Fitting a minibinder to a short chain dehydrogenase-like domain

The surface this binder covers combines a hydrophobic patch, where a helix meets a strand, with loops that expose their backbone. It belongs to a short chain dehydrogenase-like proteobacteria domain-containing protein from Alphaproteobacteria.

Target: MSDSAPAILRVERLPGPALDAAATFHAHWAQQVGNAAKGSEFVIVVMDPAPFDHADWRRAAARDLARAHPDNCINIVAGLEGAALARMVEFLGRAPAITGQYLPLADSAPCESGSDGRLGDDDTDG

Starting 64-residue binder: MTDKEVARKLAEQLAELMGLDQDIDEESTEEGFYFYVEGNEIYLDAGSKSGKRRMAKARKALAA

In silico complex, binder last:
Amino acid sequence: MSDSAPAILRVERLPGPALDAAATFHAHWAQQVGNAAKGSEFVIVVMDPAPFDHADWRRAAARDLARAHPDNCINIVAGLEGAALARMVEFLGRAPAITGQYLPLADSAPCESGSDGRLGDDDTDG
Amino acid sequence: MTDKEVARKLAEQLAELMGLDQDIDEESTEEGFYFYVEGNEIYLDAGSKSGKRRMAKARKALAA
Repeated sequence: MSDSAPAILRVERLPGPALDAAATFHAHWAQQVGNAAKGSEFVIVVMDPAPFDHADWRRAAARDLARAHPDNCINIVAGLEGAALARMVEFLGRAPAITGQYLPLADSAPCESGSDGRLGDDDTDG
Repeated sequence: MTDKEVARKLAEQLAELMGLDQDIDEESTEEGFYFYVEGNEIYLDAGSKSGKRRMAKARKALAA
């Protein structure tokens, strides 16, 4: 049995411009991901949501970290604290086929419960 | 289940957890599978040794 608790790494205070954010992540946080990978099979990197011009570097970083650590599952999740983030983190912590992903959560609007967009009320979960 | 079918199920689970519509566009390559949903890209490696191992683990878990 090789189950272990996932290592959750919250990335904070990255610079606003995408090039600066990418440089800072690789200079400082990527090393911490490597350190976390020594203690856990699953490493989940949590970032704040960012504009679209960060998506390319974040996706590349997730892919590169996973390739550098073939014995770990390493993913980047972008989202605000809340149920959606908690559910994704729980899933990633037990999903051995999921690695190298950048997963921005679409959770956002304060009134989402009022218009869930389902096609048919009874099939939302299946 | 084929690797393609496994990968699609995983992409669907990720899209649901991300809060996205299930209108997922798929592109298969020799190295793996790309899935595109609402401007997001999900890539699942099935061509490397580790990718093949991960697909086998996922297939087993999905069959359970």

All structures and binding outcomes here are predictions, with no measurements behind them.

The binder's first helix lays Leu14, Leu17 and Met18 across the patch, around target Met88, Phe91 and Leu103. Its third strand runs past target Arg63 and Gln101, and its second helix meets the loop around target Pro96. This design is the first lead, and replacements carry forward only when a mutant takes its place.

True or false: leucine 17 to phenylalanine with methionine 18 to glutamate weakens predicted binding?

Result: True, by a wide margin. No reliable pose emerges. The original pair covers target Met88, Phe91 and Leu103, where extra bulk or a buried charge could be costly.

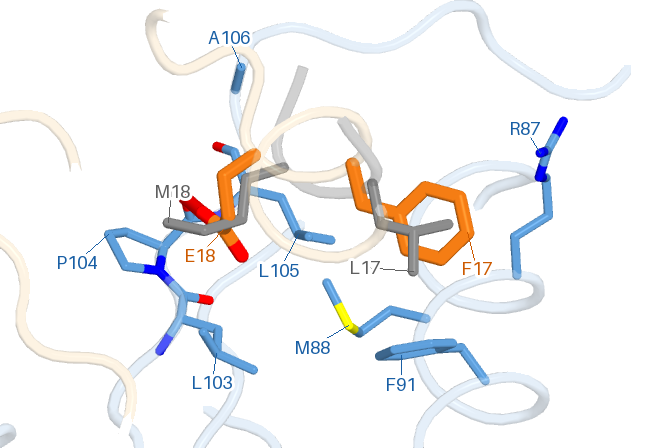
Leucine 17 to phenylalanine and methionine 18 to glutamate near target Phe91 and Leu103, with old side chains gray, new ones orange and target residues blue. Here and below, any dashes link polar atoms that lie close in one sampled model; some don't hold up in repeat predictions, and the text doesn't count them.

What is the predicted effect of leucine 14 to tyrosine with glutamate 41 to lysine?

Result: Negative, strongly so. The binder's placement becomes uncertain. Tyrosine may crowd the patch, while lysine trades a salt bridge with target Arg63 for likely repulsion.

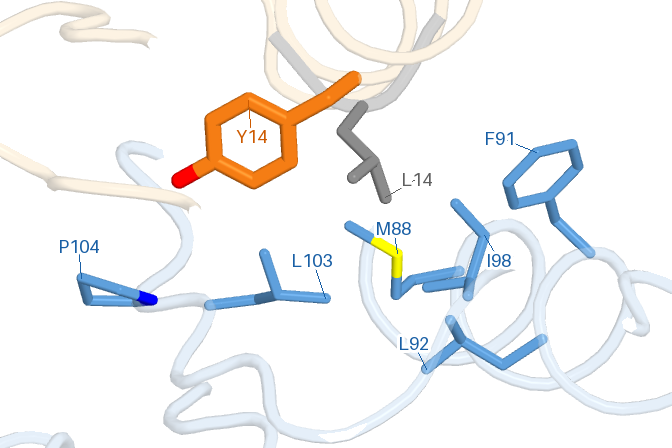
Leucine 14 to tyrosine, overlaid on the earlier pose, near target Met88 and Phe91.

Is binding expected to get worse or better with leucine 10 to proline and lysine 57 to histidine?

Result: Much worse, most likely. No convincing complex forms. Binder Leu10 only grazes the target, but proline probably disrupts the first helix, and histidine may lose lysine's contact with target Pro96.

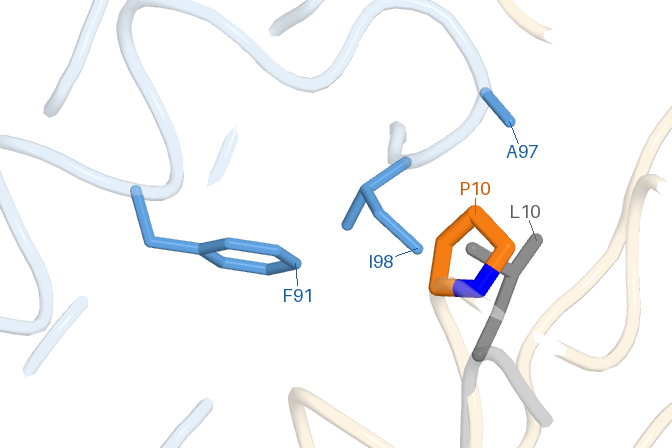
Leucine 10 to proline near target Ala97 and Ile98.

True or false: glutamate 41 to aspartate with leucine 44 to phenylalanine loosens predicted binding?

Result: False; it is roughly equal, and the current lead stays. On the third strand, the shorter aspartate loses the salt bridge to target Arg63, while phenylalanine settles against target Ala97 and Ile98. The two may cancel.

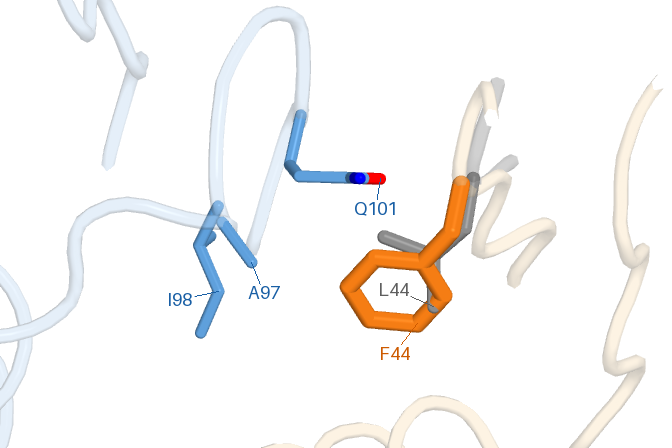
Leucine 44 to phenylalanine beside target Ala97 and Ile98.

What effect do leucine 14 to tyrosine, glutamate 41 to glutamine and tyrosine 43 to leucine have on modelled binding?

Result: Very negative. There is no dependable pose to inspect. The mutant alters the binder leucine at the patch's centre and both partners of target Arg63, so the cause is unclear.

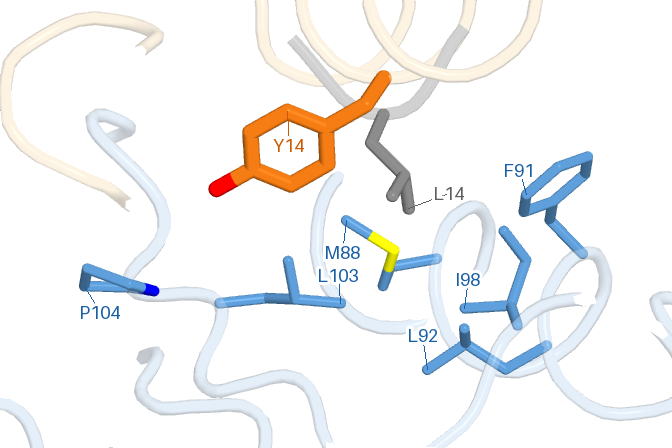
Leucine 14 to tyrosine, overlaid on the earlier pose, near target Ile98 and Leu103.

Does predicted binding get worse or better with methionine 18 to valine and glutamate 41 to tryptophan?

Result: Far worse. The binder finds no settled position. Valine may fall short of target Leu103 and Pro104, and tryptophan cannot form a salt bridge with target Arg63.

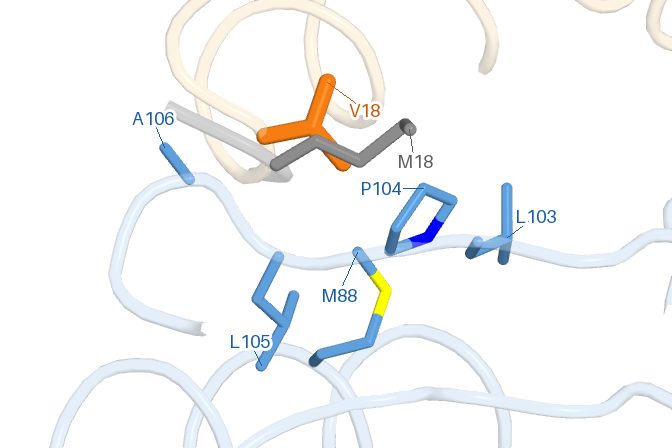
Methionine 18 to valine near target Leu103 and Pro104.

True or false: leucine 10 to valine with methionine 18 to phenylalanine lowers predicted affinity?

Result: True, considerably. Valine rests against target Ala97 and Ile98, but phenylalanine meets target Met88 and Leu105 instead of Leu103 and Pro104. Binder Arg54 also loses hydrogen bonds, suggesting a disturbance across the interface.

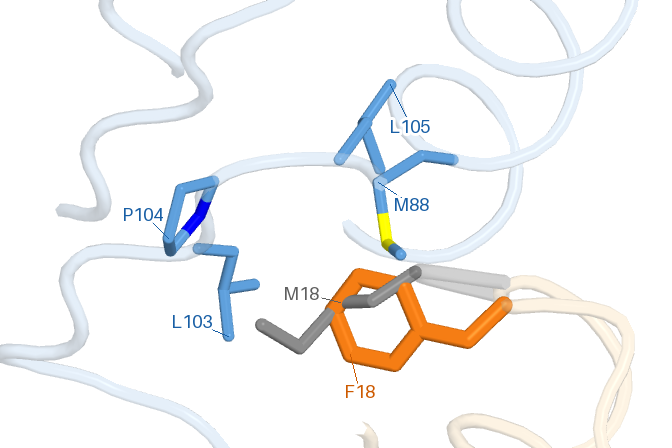
Methionine 18 to phenylalanine among target Met88, Leu103 and Leu105.

How do leucine 14 to arginine, leucine 20 to arginine and arginine 54 to proline affect predicted binding?

Result: Negatively, and severely. No trustworthy pose remains. Binder position 20 is peripheral, but position 14 would bury a charge. Proline may bend the second helix and cannot reproduce arginine's hydrogen bonds to the target backbone at Pro70, Asn72 and Pro96.

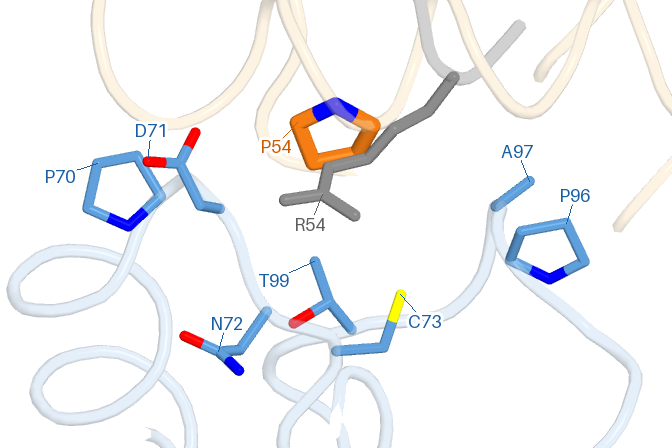
Arginine 54 to proline near target Pro70, Asn72 and Pro96.

Should we expect worse or better binding from tyrosine 43 to phenylalanine with alanine 58 to glutamine?

Result: Much better, most likely, and this mutant becomes the current lead. Where alanine scarcely reaches from the second helix, glutamine lies along target Ala95, Pro96 and Ala97 and hydrogen bonds to the Ala97 backbone. Phenylalanine keeps the backbone bond to target Gln101. The added loop contacts plausibly help, though neither replacement is tested alone.

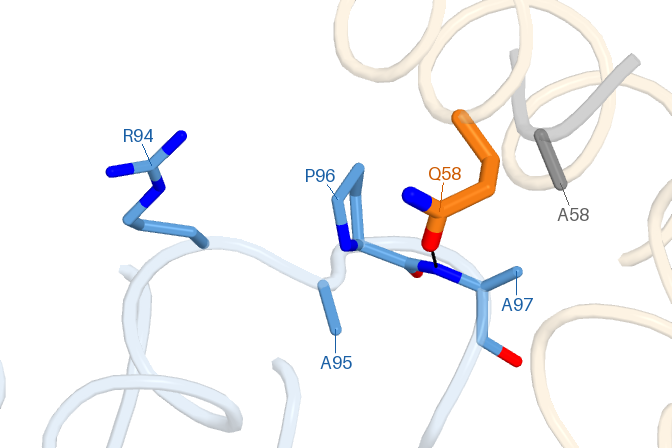
Alanine 58 to glutamine beside target Ala95, Pro96 and Ala97.

True or false: leucine 17 to valine, methionine 18 to serine and glutamine 58 to threonine weaken predicted binding relative to the current lead?

Result: True, greatly. Valine and threonine preserve most of their predecessors' contacts, but serine gives up target Leu103, Pro104 and a backbone bond to Ala106. It is probably too small and polar for the patch.

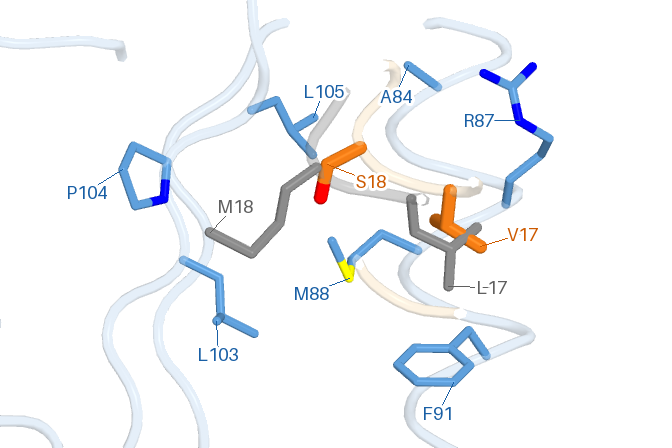
Leucine 17 to valine and methionine 18 to serine near target Met88 and Leu103.

What is the computed effect on binding of leucine 14 to tyrosine, leucine 44 to glycine and alanine 61 to glutamate?

Result: Sharply negative. Glutamate reaches target Pro96, but the binder shifts. Tyrosine misses leucine's contacts with target Phe91 and Ile98, glycine also lets go of Ile98, and the backbone bonds to target Gln101 and Ala106 disappear.

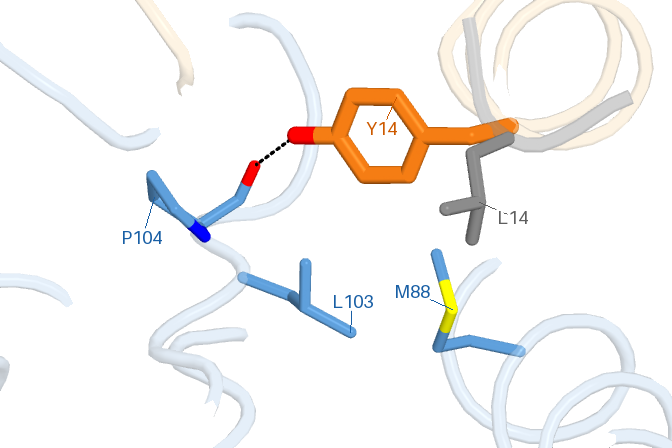
Leucine 14 to tyrosine near target Met88 and Leu103, with the old binder overlaid on the new pose.

Does modelled binding get worse or better with glycine 19 to tryptophan and glutamine 58 to phenylalanine?

Result: Far worse, most likely. Phenylalanine still covers the target loop but loses the hydrogen bond to its Ala97. Tryptophan, in a binder loop, only brushes the surface, and neighbouring Met18 loses its backbone bond to target Ala106.

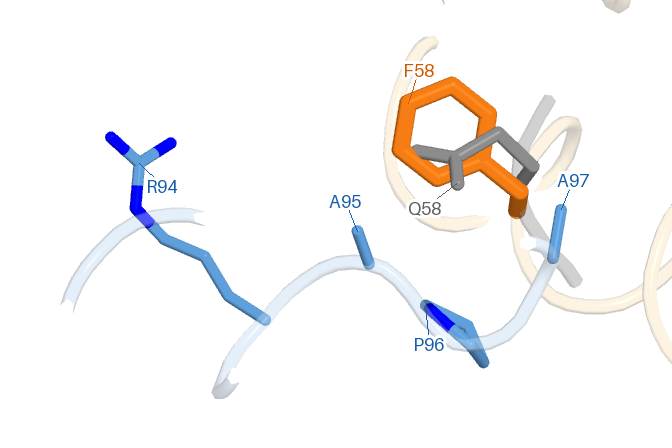
Glutamine 58 to phenylalanine beside target Ala95, Pro96 and Ala97.

True or false: leucine 14 to tyrosine, methionine 18 to isoleucine and glycine 19 to tyrosine reduce predicted affinity?

Result: True, substantially. The tyrosines add hydrogen bonds to target Pro104 and Arg87, but isoleucine trades methionine's contacts for target Leu105, and the salt bridge to target Arg63 breaks. The new bonds apparently cannot compensate.

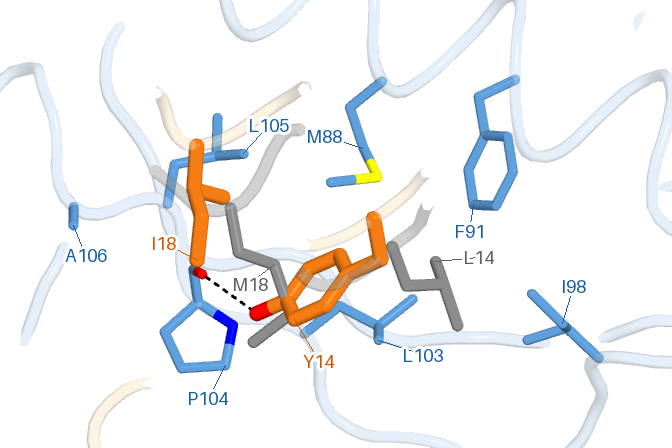
Leucine 14 to tyrosine and methionine 18 to isoleucine near target Met88, Pro104 and Leu105.

What effect do phenylalanine 43 to isoleucine and arginine 53 to tyrosine have on predicted binding?

Result: Strongly negative. Isoleucine retains the backbone bond to target Gln101, while tyrosine drops arginine's bond to the target Pro70 backbone. These modest changes do not fully explain the loss.

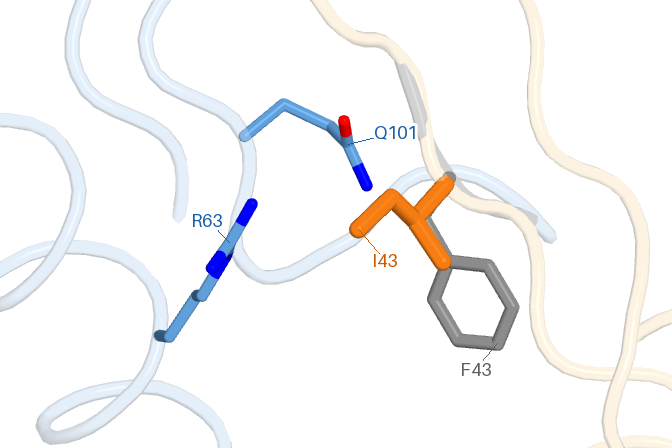
Phenylalanine 43 to isoleucine near target Arg63 and Gln101.

Is binding expected to be worse or better with leucine 44 to tyrosine and arginine 54 to methionine?

Result: Much worse. Tyrosine only skims target Ile98, where leucine sits snugly. Methionine still touches target Thr99 but lacks arginine's hydrogen bonds to target Pro70 and Asn72, which probably help anchor the second helix.

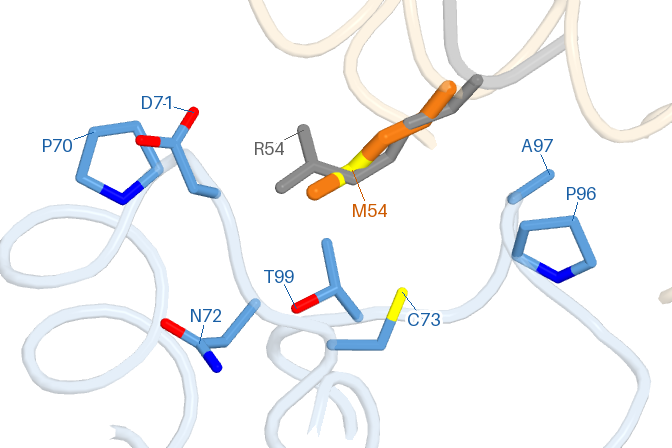
Arginine 54 to methionine near target Pro70, Asn72 and Thr99.

True or false: arginine 54 to phenylalanine with lysine 57 to leucine weakens modelled binding?

Result: True, by a lot. Phenylalanine keeps only target Pro96, and leucine loses both that contact and lysine's salt bridge with the target's Glu41. Hydrophobic side chains seem poor substitutes for these positive charges.

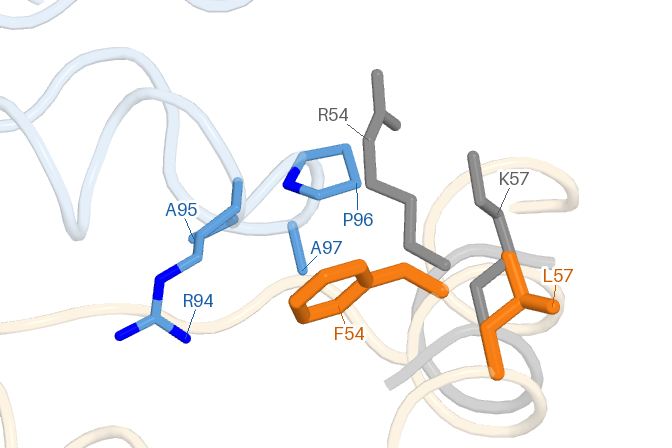
Arginine 54 to phenylalanine and lysine 57 to leucine near target Pro96, with the old binder overlaid on the new pose.

What is the predicted effect of phenylalanine 43 to asparagine, glutamine 58 to alanine and lysine 60 to alanine?

Result: Negative, and heavily so. Asparagine keeps the backbone bond to target Gln101, and binder position 60 makes no lasting contact either way. The likeliest cost is losing glutamine's hold on the target loop at Ala97.

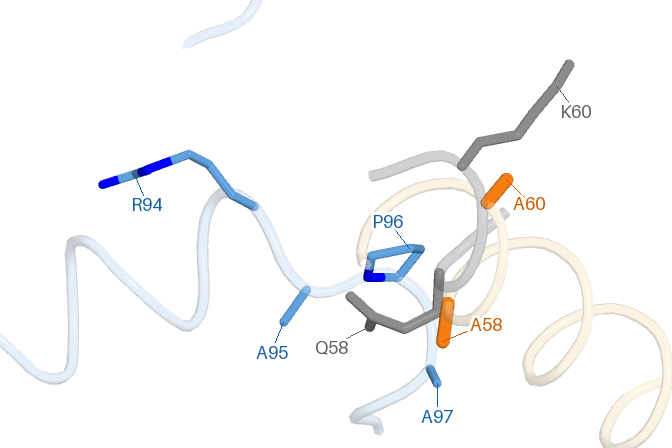
Glutamine 58 to alanine and lysine 60 to alanine, shown with target Pro96 and Ala97.

Does predicted binding get worse or better with aspartate 25 to glutamate, lysine 57 to arginine and alanine 61 to isoleucine?

Result: Better, most likely, making this the current lead. Isoleucine reaches from the second helix onto target Pro96, which alanine misses. Arginine preserves lysine's contacts, binder Arg54 regains its bond to the target Pro96 backbone, and position 25 stays off the interface. A closer fit around Pro96 may explain the gain, but no single replacement can claim it.

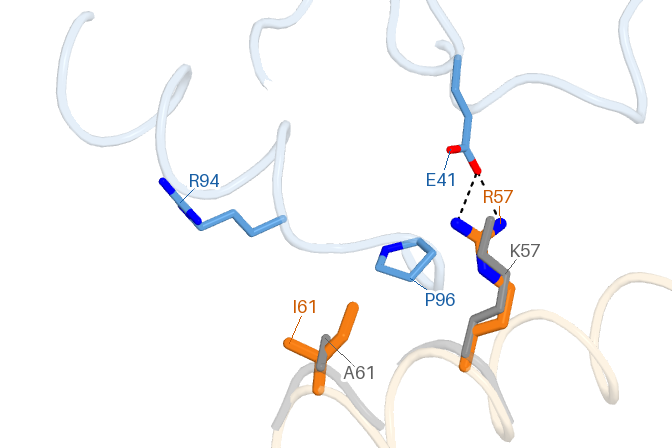
Lysine 57 to arginine and alanine 61 to isoleucine near target Glu41 and Pro96.

This last mutant is the best overall, predicted to bind far better than the start. It carries Glu25, Phe43, Arg57, Gln58 and Ile61.

Final binder: MTDKEVARKLAEQLAELMGLDQDIEEESTEEGFYFYVEGNEIFLDAGSKSGKRRMARQRKILAA

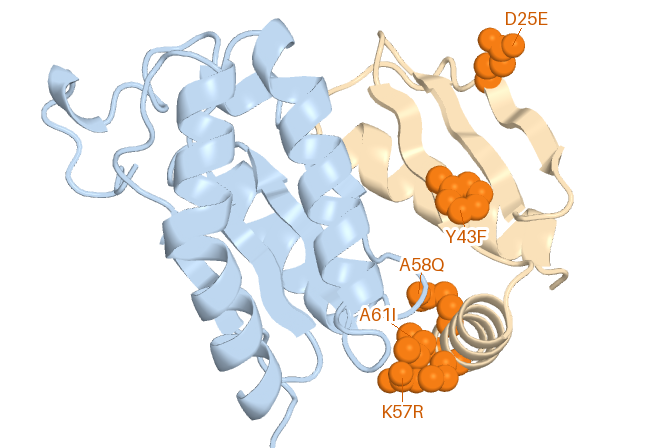
The final complex, with the target pale blue, the binder pale orange and side chains that differ from the start as orange spheres.

The predictions favor keeping the binder's hydrophobic Leu14, Leu17 and Met18 over target Met88, Phe91 and Leu103. On the third strand, they favor Glu41 facing target Arg63, Phe43 bonding through its backbone to target Gln101, and a hydrophobic residue at 44 against target Ile98. The second helix does best with arginine at 54 and glutamine at 58 bonding to exposed target backbone, a positive charge at 57, and isoleucine at 61 beside target Pro96.

Because replacements come in groups, the warnings are inferences. The predictions argue against tyrosine or a charge at binder position 14, replacing Met18, putting proline in either helix, and giving up the hydrogen bonding side chains at 53, 54 and 58.